# Editing a minibinder against a Bacteroidota carboxypeptidase regulatory-like domain-containing protein

Target sequence: MTDLRSMWWLSMLLCCSWFGCSDDPPVDDDFHASEDYNRSIQVEVKHLYDMSTAADSLLTDVTILLFEDRDNFAFGGYPDAFRITDTTGKASFEFLSGSYYWIRATHPLLGELEDSVSTPANTLSFVFLTYF

Starting binder, 93 residues: NPPPHPRFSPKQLRQMRQIIETAKQNIIILEIQIEILEELYELLKDDEEYAEIVEEIEEMIEEGEEMIEVNQRIIANLERFILEHELAVLANQ

All structures and binding effects here are computed estimates that still need testing at the bench.

## 1. P6V

Predicted affinity for the P6V variant drops sharply. Pro6, in the binder's opening loop, only grazes target Tyr78, yet valine leaves no reliable bound arrangement. Proline's ring may hold the loop in shape, so it stays.

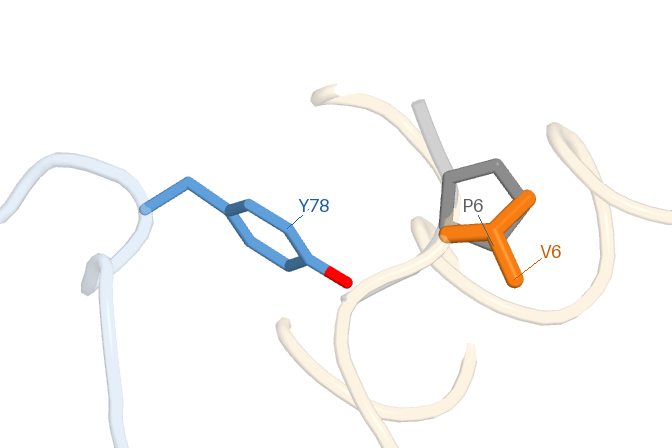
P6V beside target Tyr78, with the old side chain gray, the new one orange and target residues blue. These views use one predicted model apiece and draw its polar contacts as dashes; the text goes by what most predictions agree on, which may be fewer bonds.

## 2. F8W and S9D

Modelled binding deteriorates greatly after F8W and S9D, and both are dropped. In the binder's loop, Phe8 rests against target Tyr78, Pro79 and Phe82, while Ser9 brushes target Val27. The variant has no dependable pose. Either the larger ring or the new charge could be responsible.

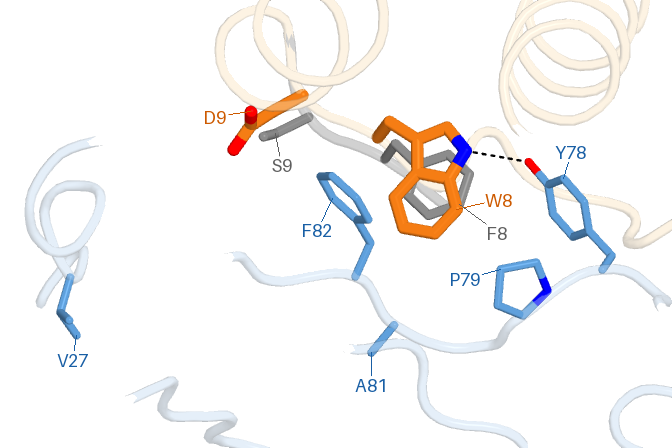
F8W and S9D with target Val27, Tyr78, Pro79 and Phe82.

## 3. R7Y

The R7Y variant is predicted to associate far less readily than the running best. Binder Arg7 lies against target Tyr78, makes backbone hydrogen bonds involving Tyr78 and Pro79, and forms a salt bridge with target Asp80. Neutral tyrosine cannot supply that charge pairing, which may explain why no convincing complex forms. Arginine stays.

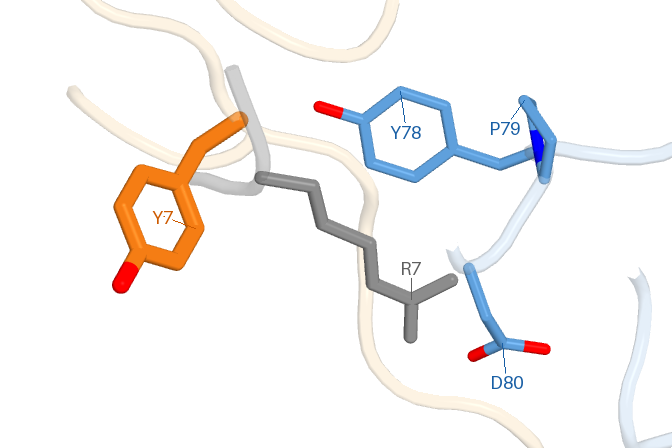
R7Y laid onto the earlier pose, with target Tyr78, Pro79 and Asp80.

## 4. F8Y

Relative to the running best, F8Y makes the computed interaction much weaker, and it is discarded. Adding just a hydroxyl to binder Phe8 leaves the placement uncertain. The patch formed by target Tyr78, Pro79 and Phe82 may have little room for a longer or more polar ring.

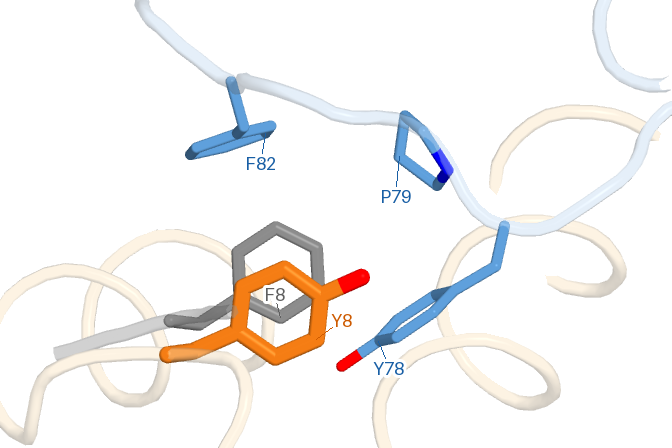
F8Y laid onto the earlier pose, with target Tyr78, Pro79 and Phe82.

## 5. K11P

If the binder takes on K11P, its engagement is expected to be severely impaired. Lys11, in the binder's first helix, touches target Asp24 and hydrogen-bonds to the backbone of target Pro25. The variant finds no settled pose, perhaps because proline cannot donate that bond and can distort a helix. Lysine stays.

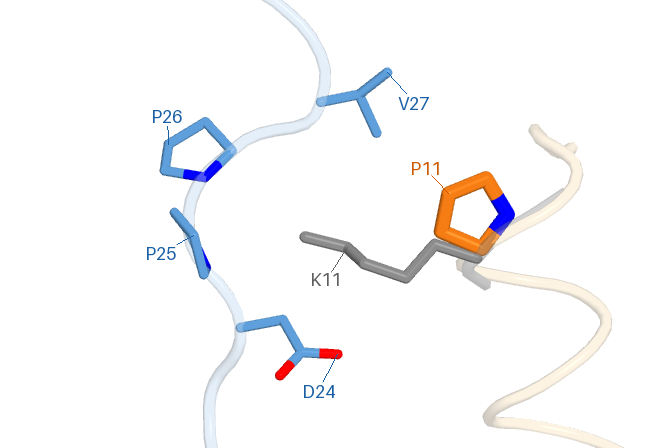
K11P laid onto the earlier pose, with target Asp24, Pro25, Pro26 and Val27.

## 6. I29V and M60F

The variant with I29V and M60F is a weaker predicted binder and is set aside. Ile29, in the binder's first helix, meets target Cys15, and Met60, in its second, meets target Leu4, Arg5 and Trp8. Neither replacement keeps a steady contact. The binder shifts, also losing its Arg7 salt bridge to target Asp80 and its hold on target Asp24 and Met12. The two edits' effects cannot be separated.

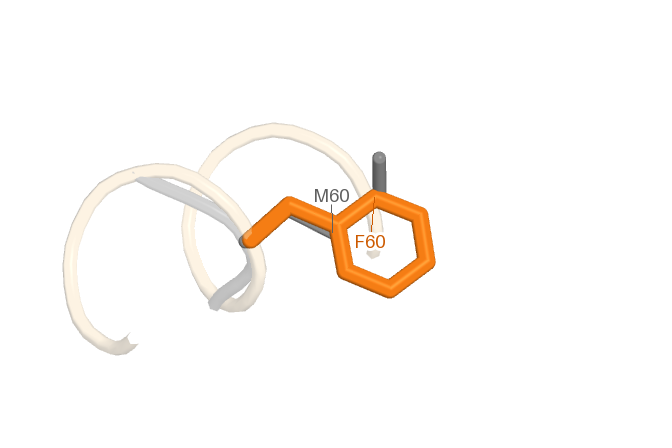
M60F with the old binder laid onto the new pose and no target residue near enough to draw.

## 7. Q18F and R73K

Predicted affinity falls steeply with Q18F and R73K, and neither is kept. Binder Gln18 skims target Phe19 and Cys21, while binder Arg73 forms a salt bridge with target Glu112. No reliable pose remains. Lysine's shorter reach or phenylalanine's bulk could be the cause.

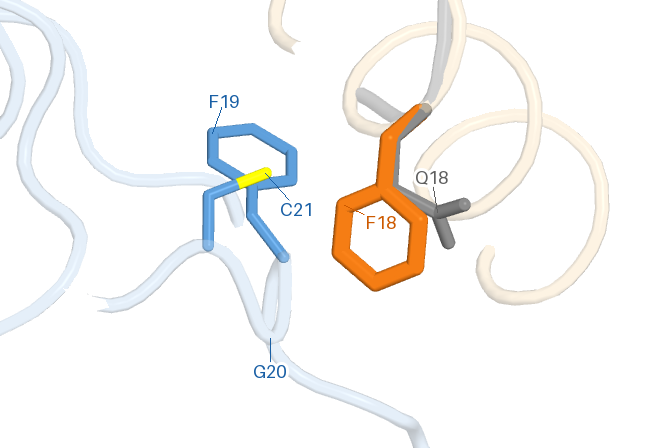
Q18F laid onto the earlier pose, with target Phe19, Gly20 and Cys21.

## 8. L30A

Computed binding deteriorates markedly after L30A. Leu30, in the binder's first helix, leans on target Met12, and with alanine the complex is poorly defined. Losing nonpolar bulk may undermine that contact or the binder's own packing. Leucine is retained.

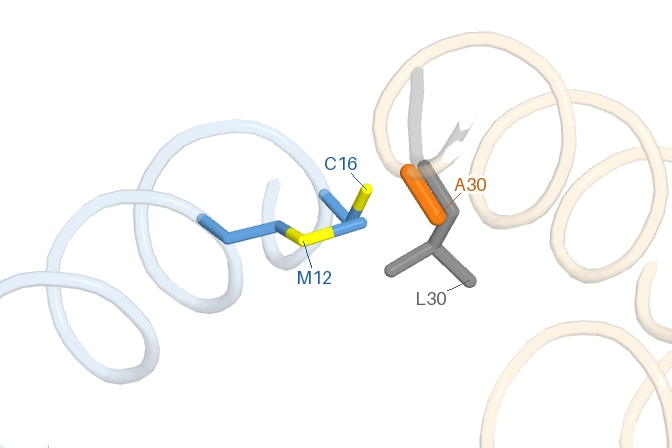
L30A with target Met12 and Cys16.

## 9. R14E

The R14E variant is modelled as associating less readily than the running best and is dropped. Neither side chain contacts the target consistently, so the charge reversal seems to act indirectly. The pose moves, and binder Glu56 gains a salt bridge with target Arg5. However, binder Arg7 loses its bonds to target Tyr78 and Asp80, and binder Phe8 leaves Tyr78.

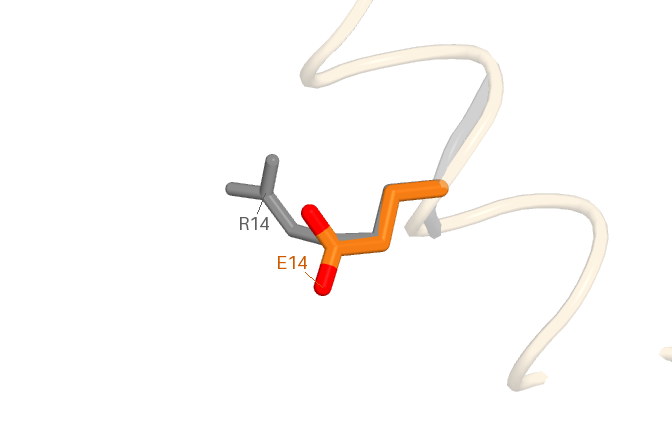
R14E with the old binder laid onto the new pose and no target residue near enough to draw.

## 10. H5N

H5N makes the predicted interaction far weaker than that of the running best, leaving no trustworthy pose. His5, in the binder's loop, hardly reaches target Tyr78, so its contacts do not explain the loss. Histidine stays.

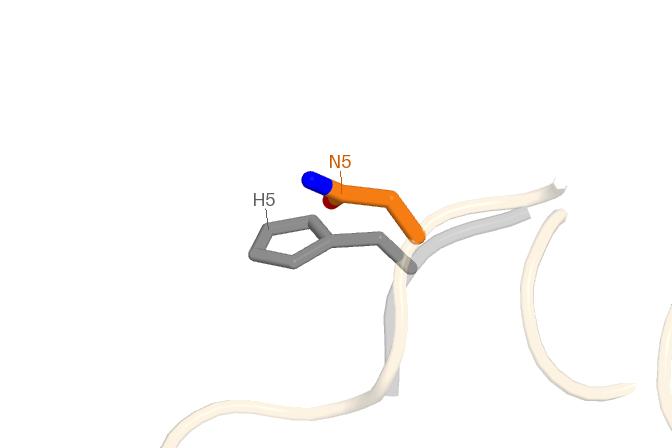
H5N, with no target residue near enough to draw.

## 11. Q12Y

With Q12Y, engagement is expected to be badly impaired. Gln12, in the binder's first helix, lies against target Phe82 and hydrogen-bonds to its backbone. The variant has no clear placement and is discarded. A rigid tyrosine ring probably cannot reproduce the amide's fit against this strand.

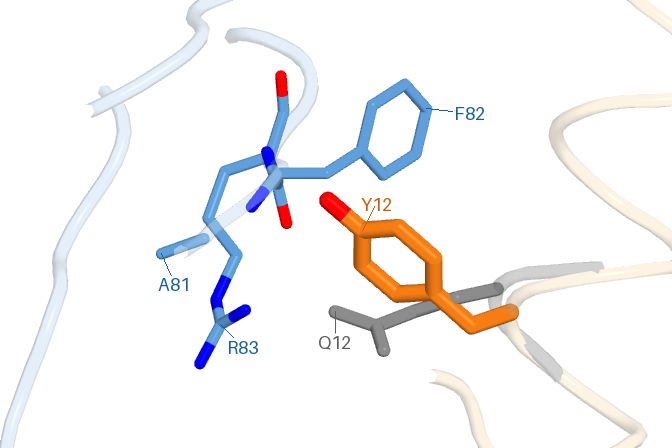
Q12Y laid onto the earlier pose, with target Ala81, Phe82 and Arg83.

## 12. E84W

As a variant of the running best, E84W is a stronger predicted binder. Glu84, late in the binder's second helix, rests on target Tyr78. Tryptophan keeps that contact and extends it to target Gly77. Its broad ring plausibly covers this aromatic loop better than a carboxylate does. This variant becomes the running best.

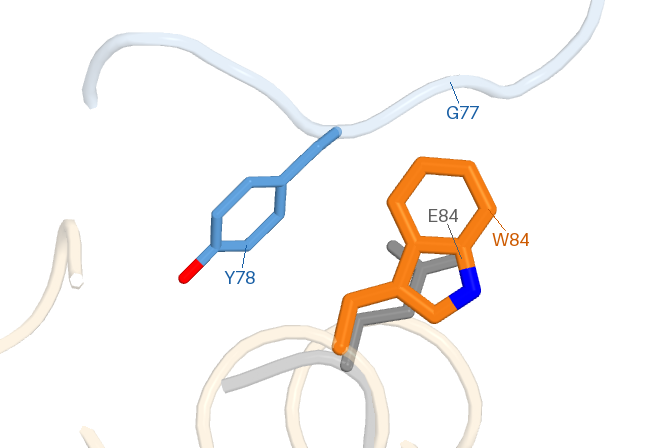
E84W with target Gly77 and Tyr78.

## 13. Q15K

Predicted affinity goes down heavily for Q15K. Gln15, in the binder's first helix, sits against target Cys21, Phe82 and Ile84, and lysine yields no dependable pose. A charge is probably costly on so nonpolar a surface. Glutamine stays.

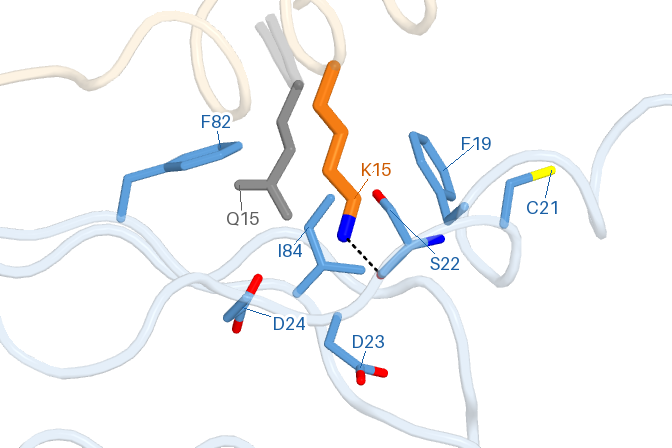
Q15K with target Cys21, Asp24, Phe82 and Ile84.

## 14. E63R

Modelled binding improves after E63R. Glu63, in the binder's second helix, forms a salt bridge with target Arg5 and touches target Trp8. Arginine gives these up and hydrogen-bonds to the backbone of target Leu109, while binder Thr22 loses contact with target Phe19. A long, positive side chain may suit this spot better than an acid. E63R joins E84W in the running best.

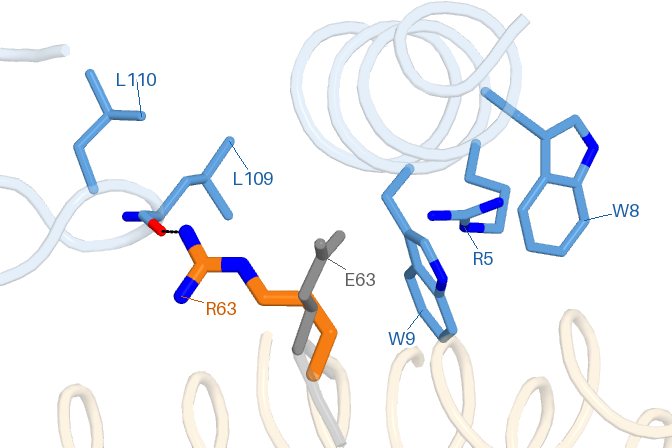
E63R with target Arg5, Trp8, Trp9, Leu109 and Leu110.

## 15. N26D

The N26D variant is predicted to associate much less readily than the running best and is not kept. Binder Asn26 now only brushes target Cys16, Ser17 and Pro108, yet aspartate leaves the pose unresolved. Since the shapes are similar, the added charge or lost hydrogen-bond donor is the likely cause.

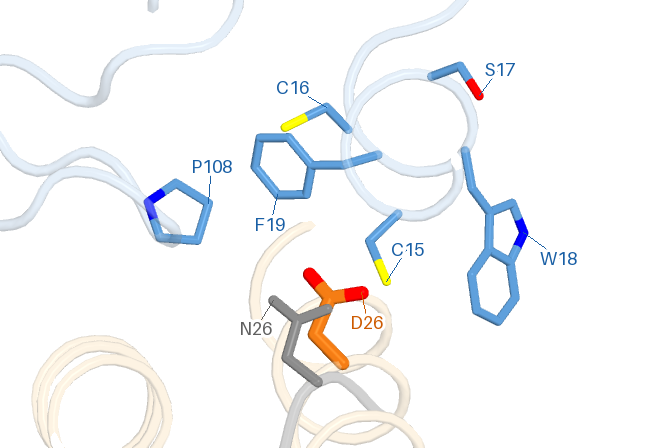
N26D with target Cys16, Ser17 and Pro108.

## 16. F8I and Q15N

Together, F8I and Q15N make the computed interaction far weaker, with no credible pose, and both are dropped. Isoleucine removes the binder's ring from target Tyr78, Pro79 and Phe82. Asparagine shortens the side chain that reaches target Phe82 and Ile84. Either could loosen the fit.

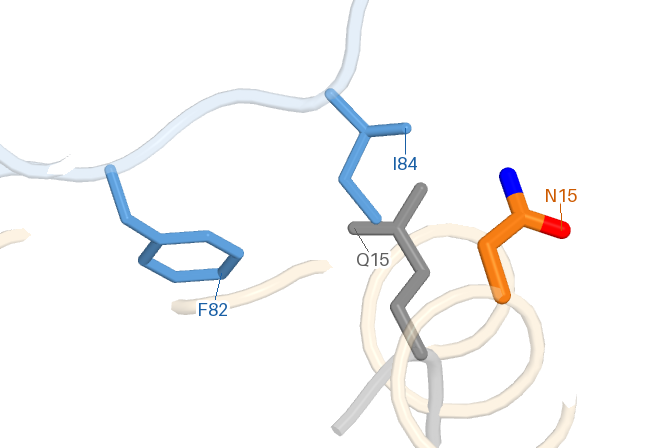
Q15N with target Phe82 and Ile84.

## 17. R63K

If the binder takes on R63K, its predicted engagement is about unchanged. Lysine trades the hydrogen bond to target Leu109 for contact with target Trp9. Binder Arg7 gains a bond to the backbone of target Pro79, and binder Met60 meets target Leu4. The Leu109 bond thus looks dispensable, and positive charge, or simply lacking the acid, may matter more. The running best keeps arginine.

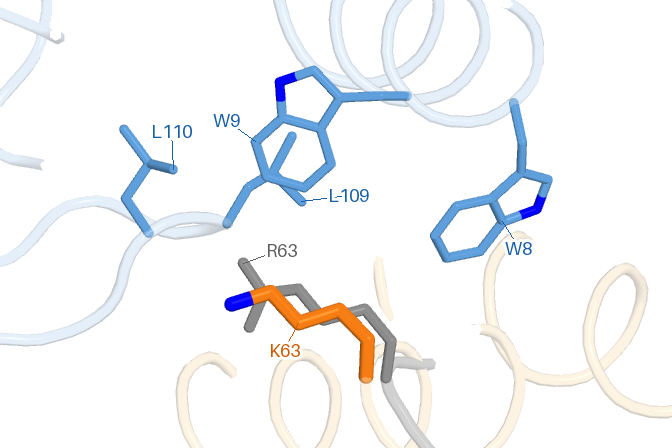
R63K with target Trp8, Trp9, Leu109 and Leu110.

## 18. Q33V and I74M

The variant with Q33V and I74M is a stronger predicted binder, and both edits are kept. Binder Gln33 grazes target Met12, whereas valine has no lasting contact. Binder Met74 rests on target Thr106 and Pro108, as isoleucine does, and the pose shifts. Flexible methionine may fit more closely, but the contacts do not explain the gain, and neither edit is tested alone.

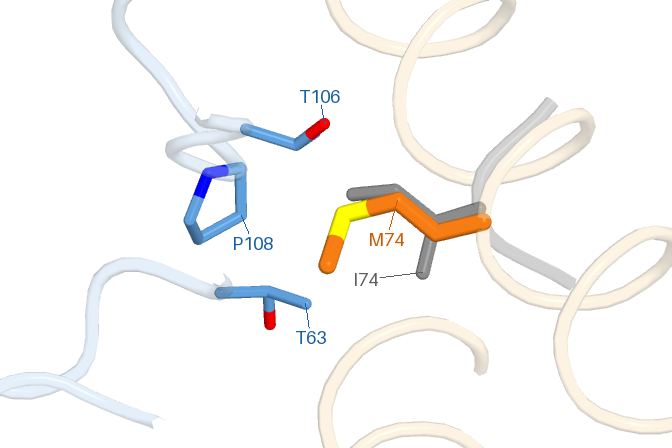
I74M with target Thr63, Thr106 and Pro108.

## What this target wants from a binder

The best design overall carries Q33V, E63R, I74M and E84W. It is predicted to bind far better than the start, with a confidently modelled interface.

Final binder: NPPPHPRFSPKQLRQMRQIIETAKQNIIILEIVIEILEELYELLKDDEEYAEIVEEIEEMIERGEEMIEVNQRMIANLERFILWHELAVLANQ

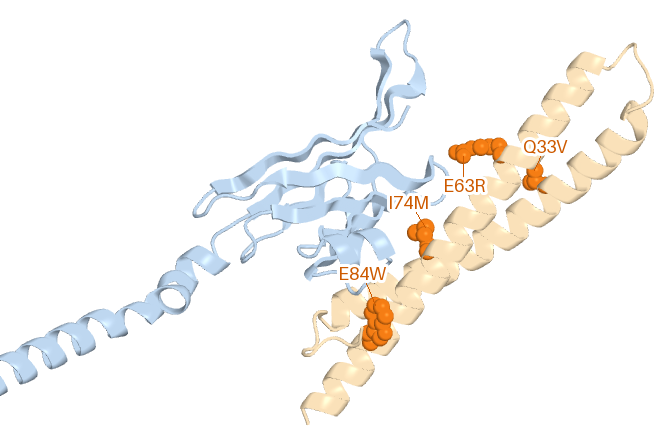
The final complex, with the target pale blue, the binder pale orange and side chains that differ from the start as orange spheres.

The predictions favor covering the target's Gly76 to Ile84 stretch with rings and well-placed polar groups. Binder Pro3, Phe8, Phe81 and Trp84 gather around target Tyr78, while binder Arg7 pairs with target Asp80 and binder Arg80 bonds to the backbone of target Gly76. Target Phe82 is met by the neutral amides of binder Gln12 and Gln15 and by nonpolar Met16 and Ile19.

The other patch runs from target Thr106 to Glu112. It takes nonpolar side chains at binder positions 67, 70 and 74, a hydrogen bond from binder Asn71 to the backbone of target Pro108, and a salt bridge from binder Arg73 to target Glu112. At binder position 63, arginine or lysine is favored over glutamate. Many of the other contacts are never tested by a single edit, so their importance is inferred from the model.

The predictions argue against altering the binder's loop at positions 5 to 8, and against proline at 11, tyrosine at 12, lysine at 15, acids at 14 or 26, and alanine at 30. Even residues with little target contact can matter, while the starting contacts with the target's N-terminal segment are absent from the final interface and appear less essential.